The target is a metalloregulator ArsR/SmtB family transcription factor.

Target sequence: MAAKQKSFNMERFFQALGDNTRLRLLNLMGDQELCVCYFVEILGQSQPKISRHLAYLRNAGIVTARRDGKWMHYRIVMPPNEGAAQVLQQMLQWFKEEKTMQADRAKLTKACCMPEKFGTLQGVPLPTPVNSFPILASR

Starting binder sequence: RMSFEELYAQLGDDEEAAQAAEILYLELEPYMDSTDPEEVQFVRDYLEEYEGDDDLDEEIRAFLARLREDLAA

A model of the two together, with the target as the first chain:
């Protein structure tokens, strides 16, 4: 039987990283799993547009989706290629020093602490910590 | 009613389109049979905006158009 799993594609991986919205999504996810509602609120884009970007990232092997009732959650996963995983890890470290990425993360922190000030976030599950790069950490 | 499985079959081996269709399914499926007017409107708005994207795969676009017609009935 031919393998059903998606093979890693280097071009698709780098093309996925070549978009400002997708970089902001990855920055917000970082080491946590987020409901799509947070992306909508923080980035100010509609859910369908954000979900198209997340599908693109999923197709590139960078992101995975999880449904919990009516809520969709997204997190970064380690690509099946070690080099790509290292690129992602270093990229996320780089983003910690970028002003725009810092501002997005600050807004996420505020949204988590004061969800009532964000109409689209009432009742939304809080982000949860994840370890997206377990293999690299164990080296 | 129209099945996302039928959409997946029409997409064949187009991995990018299949991933987009799967995310569409996962995000909308909990609301498809809702009688809550706000949830019904959420689905309609979602489909309308998604369908308006010029980069959309033709099979997905046709599927969305039929789904919108079903909701309008």
């Amino acid at each position: 039987m031919a393998a059903k799993q998606k093979s890693f594609n280097m071009e698709r991986f780098f093309q996925a990283l070549g978009d400002n919205t997708r970089l902001r999504l990855l920055n917000l996810m970082g080491d946590q799993e987020l409901c799509v509602c947070y992306f909508v609120e923080i980035l100010g884009q509609s859910q369908p547009k954000i979900s198209r970007h997340l599908a693109y990232l999923r197709n590139a092997g960078i992101v995975t989706a999880r449904r919990d009732g009516k809520w969709m959650h997204y997190r970064i996963v380690m690509p099946p290629n070690e080099g790509a995983a290292q690129v992602l890890q270093q990229m996320l470290q780089w983003f910690k020093e970028e002003k725009t990425m810092q501002a997005d993360r600050a807004k996420l922190t505020k949204a988590c602490c004061m969800p009532e000030k964000f109409g689209t976030l009432q009742g939304v599950p809080l982000p949860t910590p994840v370890n997206s790069f377990p293999i690299l950490a164990s080296r | 009613r129209m099945s996302f499985e039928e959409l997946y079959a029409q997409l064949g081996d187009d991995e990018e389109a299949a991933q987009a269709a799967e995310i569409l399914y996962l995000e909308l499926e909990p609301y498809m049979d809702s009688t809550d007017p706000e949830e019904v409107q959420f689905v309609r708005d979602y489909l309308e905006e998604y369908e308006g994207d010029d980069d959309l795969d033709e099979e997905i676009r046709a599927f969305l158009a039929r789904l919108r017609e079903d909701l309008a009935a």

All structures and effects described here are computational predictions, and none has been checked by experiment.

## Variant 1

The mutations E27Q and Y31L, in the binder's second helix, are expected to reduce affinity relative to the starting design. They remove a negative charge and an aromatic ring. Neither design adopts a reliable binding mode, so contacts cannot explain the difference.

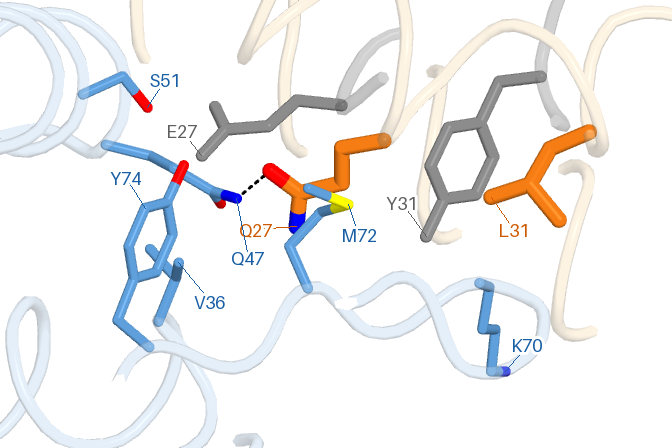
E27Q and Y31L with target Q47, S51, K70 and Y74; old side chains are gray, new ones orange and target residues blue. The close-ups each come from a single predicted structure, whose polar contacts are dashed; only those that persist from model to model count as bonds in the text.

## Variant 2

With E27P in helix 2 and E39Y and Y46E in helix 3, the binder is predicted to bind worse than the starting design. Its placement remains uncertain. Proline lacks the backbone NH that helices use for hydrogen bonding and may distort helix 2.

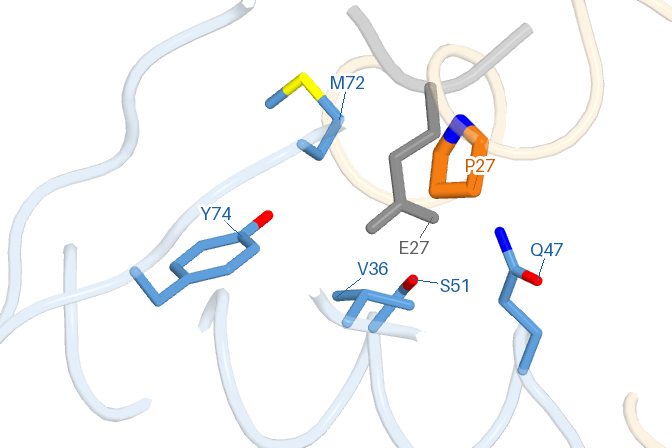
E27P with target Q47, S51, M72 and Y74.

## Variant 3

Predicted affinity is lower for I23L, E27L and Y46I. These mutations put aliphatic side chains at all three positions, removing a carboxylate and a phenol, but the added hydrophobicity yields no well-defined interface.

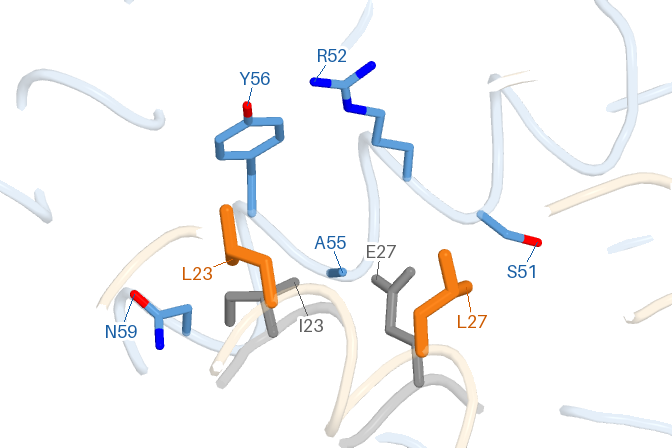
I23L and E27L with target S51, R52, A55 and Y56, the old binder superposed on the new pose.

## Variant 4

A20K, E27K and Y31F, all in helix 2, are predicted to destabilize the complex. The binding mode is again unresolved. The new lysines could be a poor match for a target surface rich in arginine and lysine.

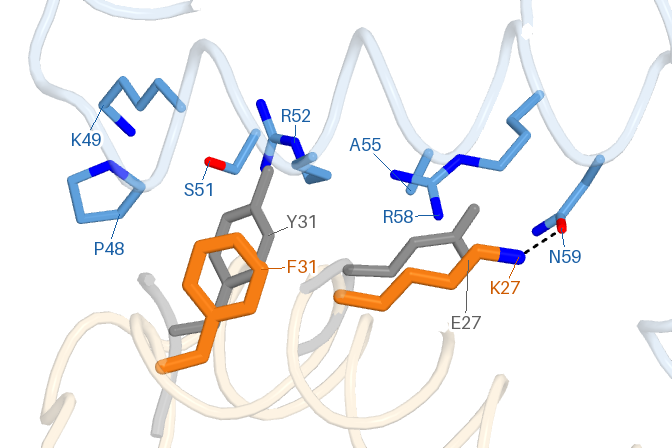
E27K and Y31F with target K49, R52 and R58, the old binder superposed on the new pose.

## Variant 5

The modelled interaction gets weaker with E22Q and E27Y. Both remove negative charge from helix 2, which may lessen attraction to the basic target site, although there is no dependable pose to support this.

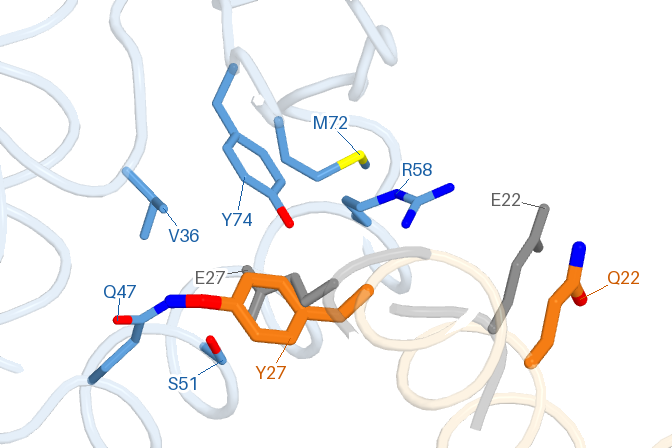
E27Y and E22Q with target Q47, S51, R58 and Y74.

## Variant 6

Combining E15F, E16Y and E29R is expected to reduce affinity. Glutamates early in helix 2 become aromatic, and a later one reverses its charge. The binder still has no settled position on the target.

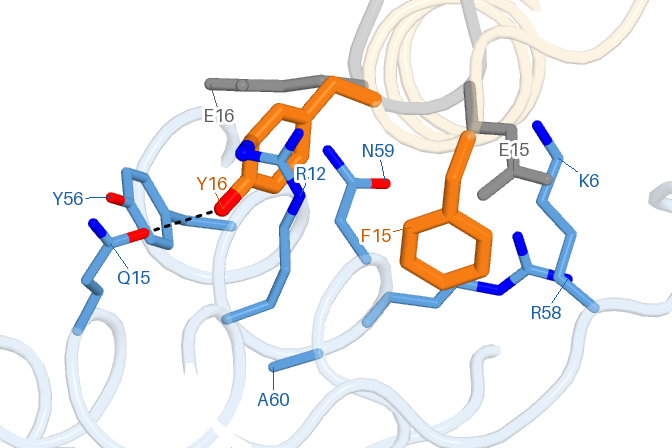
E15F and E16Y with target K6, R12, Y56 and N59.

## Variant 7

A binder carrying L26Q and Y50F is predicted to bind worse. Position 26 in helix 2 becomes polar, while position 50 in helix 3 loses its hydroxyl. The docking is too uncertain to suggest a cause.

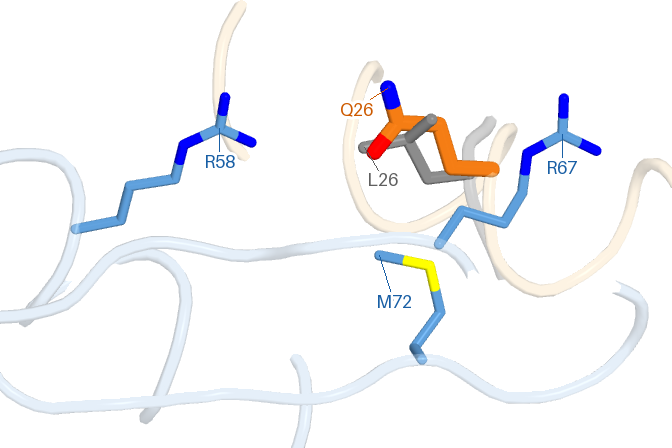
L26Q with target R58, R67 and M72.

## Variant 8

E15V, E22L and I23S lower the predicted affinity. Helix 2 trades acidic residues for hydrophobic ones, and a bulky isoleucine for a small serine. No credible interface emerges, and the starting sequence remains the best design so far.

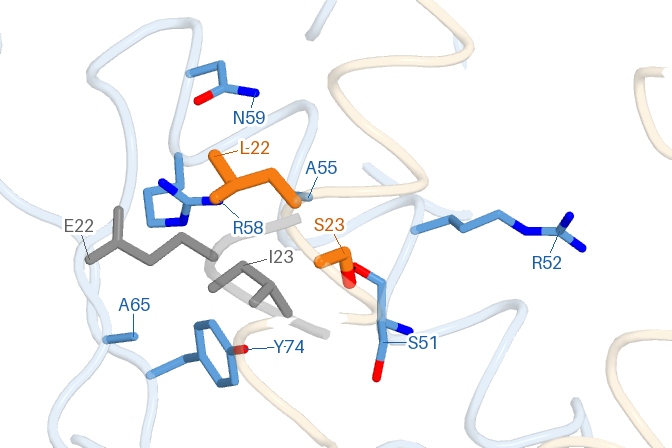
I23S and E22L with target S51, A55, R58 and N59.

## Variant 9

Q19D, L26M and Q41R are together expected to enhance affinity. The binder now takes a defined pose. In helix 2, D19 forms salt bridges with target K6 and R58, and also hydrogen-bonds to and rests against target N59. M26 lies against target M72, and its backbone hydrogen-bonds to target R67. R41, in helix 3, makes no persistent contact.

A carboxylate beside basic residues and a flexible nonpolar chain beside a methionine are plausible sources of the gain, though their contributions are not separated. All three mutations are carried forward.

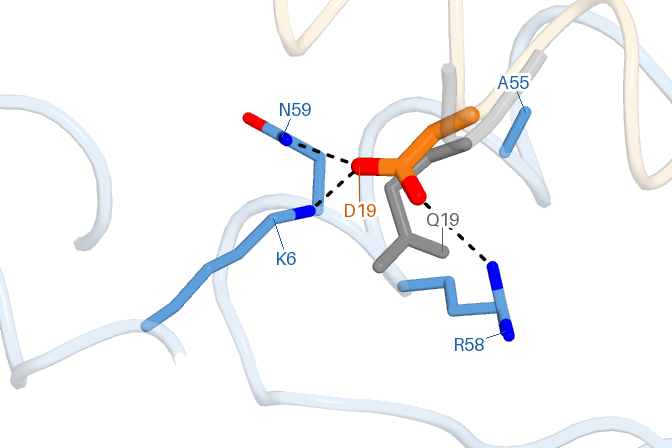
Q19D with target K6, A55, R58 and N59.

## Variant 10

Adding Q10G and I60M is predicted to stabilize the complex greatly. Neither position 10, in a loop, nor position 60, in helix 4, contacts the target consistently before or after. Elsewhere, binder E15 stops packing against target K6, and binder D53 against target R52.

These contacts do not explain the gain. An effect on the binder's own fold is possible, since glycine permits unusual loop geometry and methionine packs differently from isoleucine. Both mutations are kept, and this becomes the best design so far.

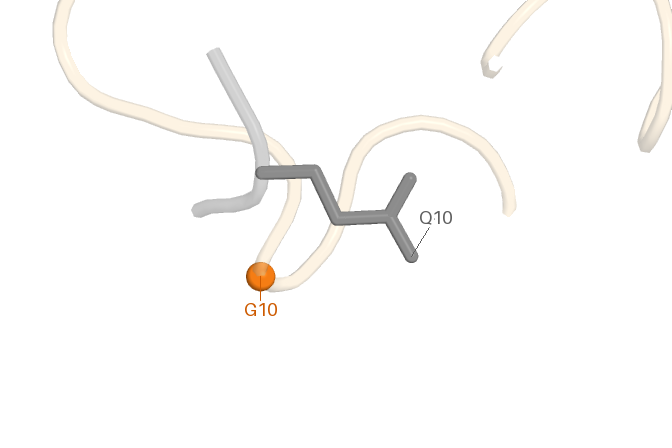
Q10G, with no target residue near enough to be drawn.

## Variant 11

Predicted affinity is much lower with D19G, P30L and Y46F. Binder G19 only grazes target R58 and N59, giving up the aspartate's salt bridge and hydrogen bond. L30 keeps the proline's contact with target K70 and also reaches G69, while F46 lies against target Q47 and P48 as the tyrosine does. Loss of the polar anchor at position 19 is the most evident candidate cause.

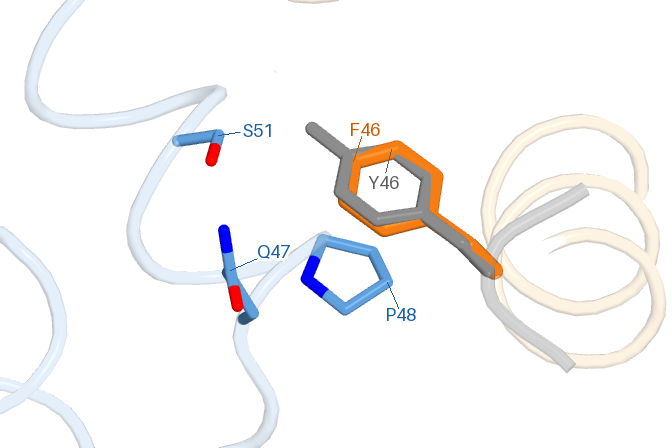
Y46F with target Q47, P48 and S51.

## Variant 12

The modelled interaction gets far weaker with E15D, E39K and Y50W. Charge reversal at binder position 39 abolishes a salt bridge with target K70 and may introduce repulsion. Binder F42 also loses contact with target Q47.

W50 retains the tyrosine's packing against target P48 and R52. Binder D15 gains a backbone hydrogen bond to target N59, which E15 only brushes, and binder D53 now packs against target R52. These additions evidently do not compensate.

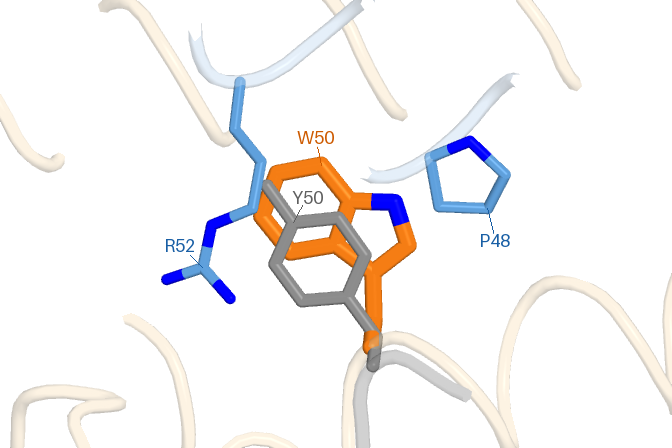
Y50W with target P48 and R52.

## Variant 13

E15Q, P30N and Y46F are expected to reduce affinity sharply. Binder Q15 stays at the fringe of target N59, and F46 preserves the packing against target Q47 and P48. N30 keeps the proline's contact with target K70, and adds packing against target G69 and a hydrogen bond to its backbone.

The contacts leave the decline unexplained. Position 30 lies late in helix 2, where proline's rigidity may help shape the binder.

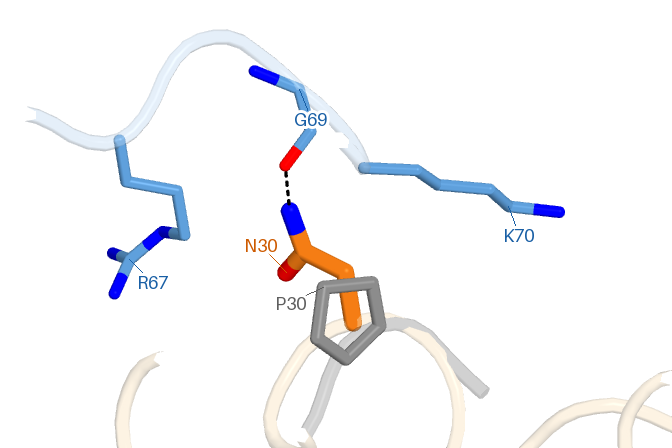
P30N with target R67, G69 and K70.

## Variant 14

E39Q, Y46F and L56I are predicted to destabilize the complex. Neutral Q39 lacks the glutamate's salt bridge with target K70, although binder D19 gains one with target K6. F46 still meets target Q47 and P48, and loop residue I56 is as marginal to target R52 as the leucine.

Together with variant 12, this suggests that position 39 benefits from a negative charge. However, every variant containing Y46F has also fared worse, so the missing hydroxyl may contribute.

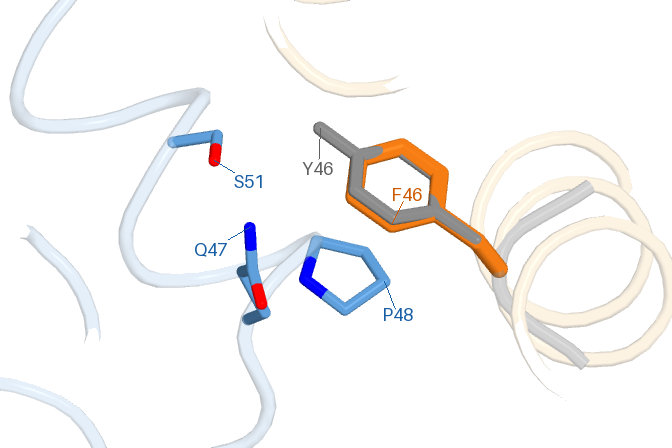
Y46F with target Q47, P48 and S51.

## Variant 15

With D19L and Y31L, the binder is predicted to bind much worse. L19 touches target N59 but can neither hydrogen-bond to it nor pair with target R58. L31 still packs against target K70 but lacks the tyrosine's hydrogen bond to that residue's backbone. Binder E15 gains a salt bridge with target K6. Nonpolar contact appears to be a poor substitute for the lost polar bonds at one or both positions.

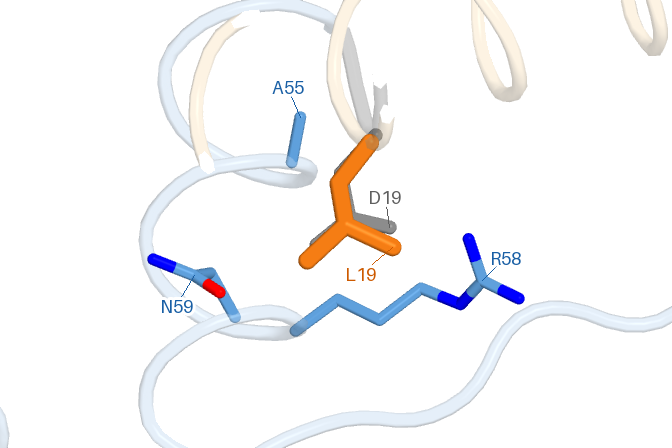
D19L with target A55, R58 and N59.

## Variant 16

D19E, E22I and Y50M give a lower predicted affinity. The longer E19 keeps the salt bridge with target R58 and reaches target K6, but rests against target N59 without the hydrogen bond. I22 loses the glutamate's salt bridge with target R58 and scarcely meets it. M50 packs against target P48 and R52, as the tyrosine does. The reduced polar bonding around target R58 and N59 may be responsible, as may the missing aromatic ring.

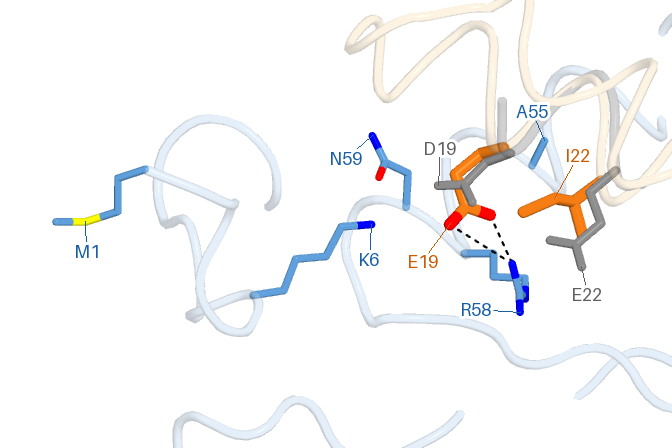
D19E and E22I with target K6, R58 and N59.

## Variant 17

The combination of D19P, A20E and E49I is expected to reduce affinity. Binder P19 retains only packing against target N59, losing the hydrogen bond and the salt bridge to target R58. I49 touches target S46 and P48 but cannot make the glutamate's hydrogen bond to S46.

Whereas binder A20 just brushes target A55, E20 packs against target R52 and forms a salt bridge with it. This may offset part of the loss, but its effect alone is unknown.

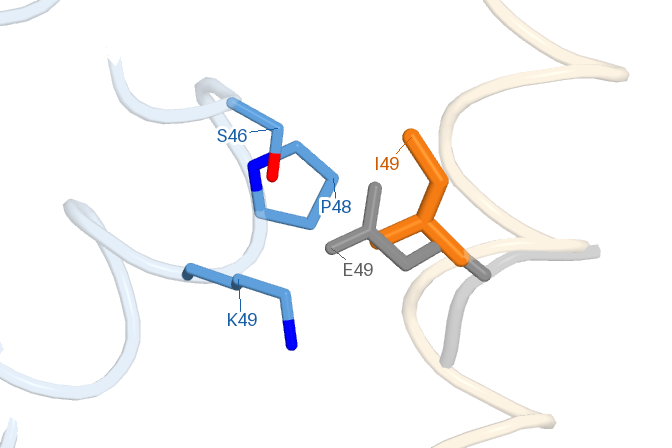
E49I with target S46, P48 and K49.

## Variant 18

E27M and Y46W are predicted to destabilize the complex severely. The defined binding mode disappears. In the best design so far, binder E27 hydrogen-bonds to target Q47, S51 and Y74 and packs against Q47 and M72, while binder Y46 lies against target Q47 and P48.

Methionine cannot reproduce that polar network, and tryptophan may crowd the adjoining surface. A need for glutamate would also fit variants 1 to 5, although each replaces E27 alongside other residues and lacks a reliable pose.

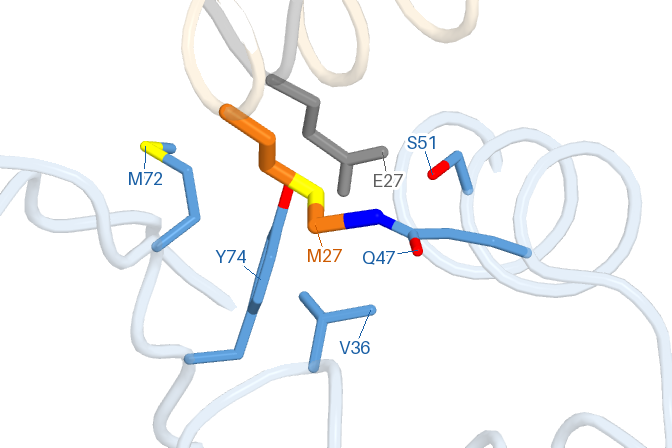
E27M with target Q47, S51, M72 and Y74.

## Variant 19

The modelled interaction gets weaker with E22Q, E49T and D53E. Binder Q22 reduces the salt bridge with target R58 to a hydrogen bond. The shorter T49 still touches target P48 but loses the hydrogen bond to target S46. In the loop, binder E53 keeps the salt bridge with target R52 and adds packing, and binder D55 also pairs with R52. These gains apparently fail to balance the losses at positions 22 and 49.

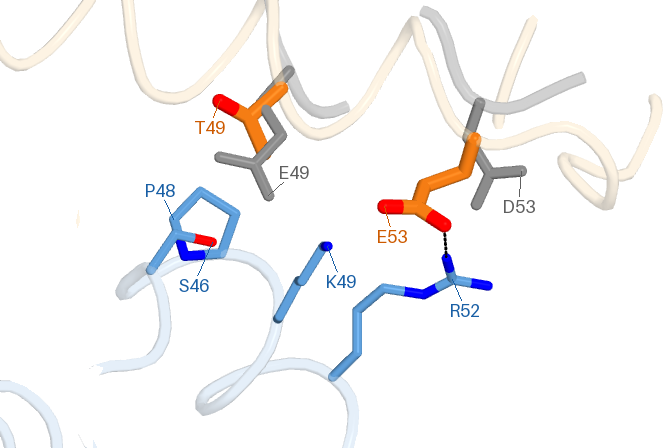
E49T and D53E with target S46, P48, K49 and R52.

## Final design

Variant 10 is the best design overall, carrying Q10G, Q19D, L26M, Q41R and I60M. It is predicted to bind far better than the starting design, with a confidently modelled interface.

Final binder sequence: RMSFEELYAGLGDDEEAADAAEILYMELEPYMDSTDPEEVRFVRDYLEEYEGDDDLDEEMRAFLARLREDLAA

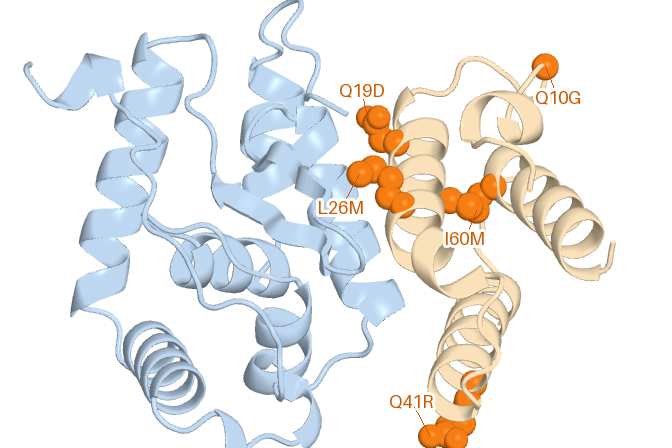
The final complex, with the target pale blue, the binder pale orange and side chains that differ from the start as orange spheres.

The predictions favor a binder whose second and third helices present acidic side chains to this basic site. Binder D19 and E22 pair with target R58, E29 with target R67, E39 with target K70, and loop residue D53 with target R52. Of the residues tried at position 19, only aspartate both pairs with target R58 and hydrogen-bonds to N59. Polar bonds also call for binder E27 at target Q47, S51 and Y74, E49 at target S46, and Y31 at the backbone of target K70.

Nonpolar and aromatic side chains complete the modelled interface. Binder I23 meets target A55 and R58, M26 meets target M72, and P30 meets target K70. In helix 3, binder F42, Y46 and Y50 cover target Q47, P48 and R52. Away from the target, G10 and M60 are favored as a pair.

Since every variant combines mutations, these preferences are inferred. The predictions argue against neutralizing or reversing the interface carboxylates, replacing hydrogen-bonding side chains with nonpolar ones, and exchanging P30 or the interface tyrosines, even where the substitute keeps the same packing contacts.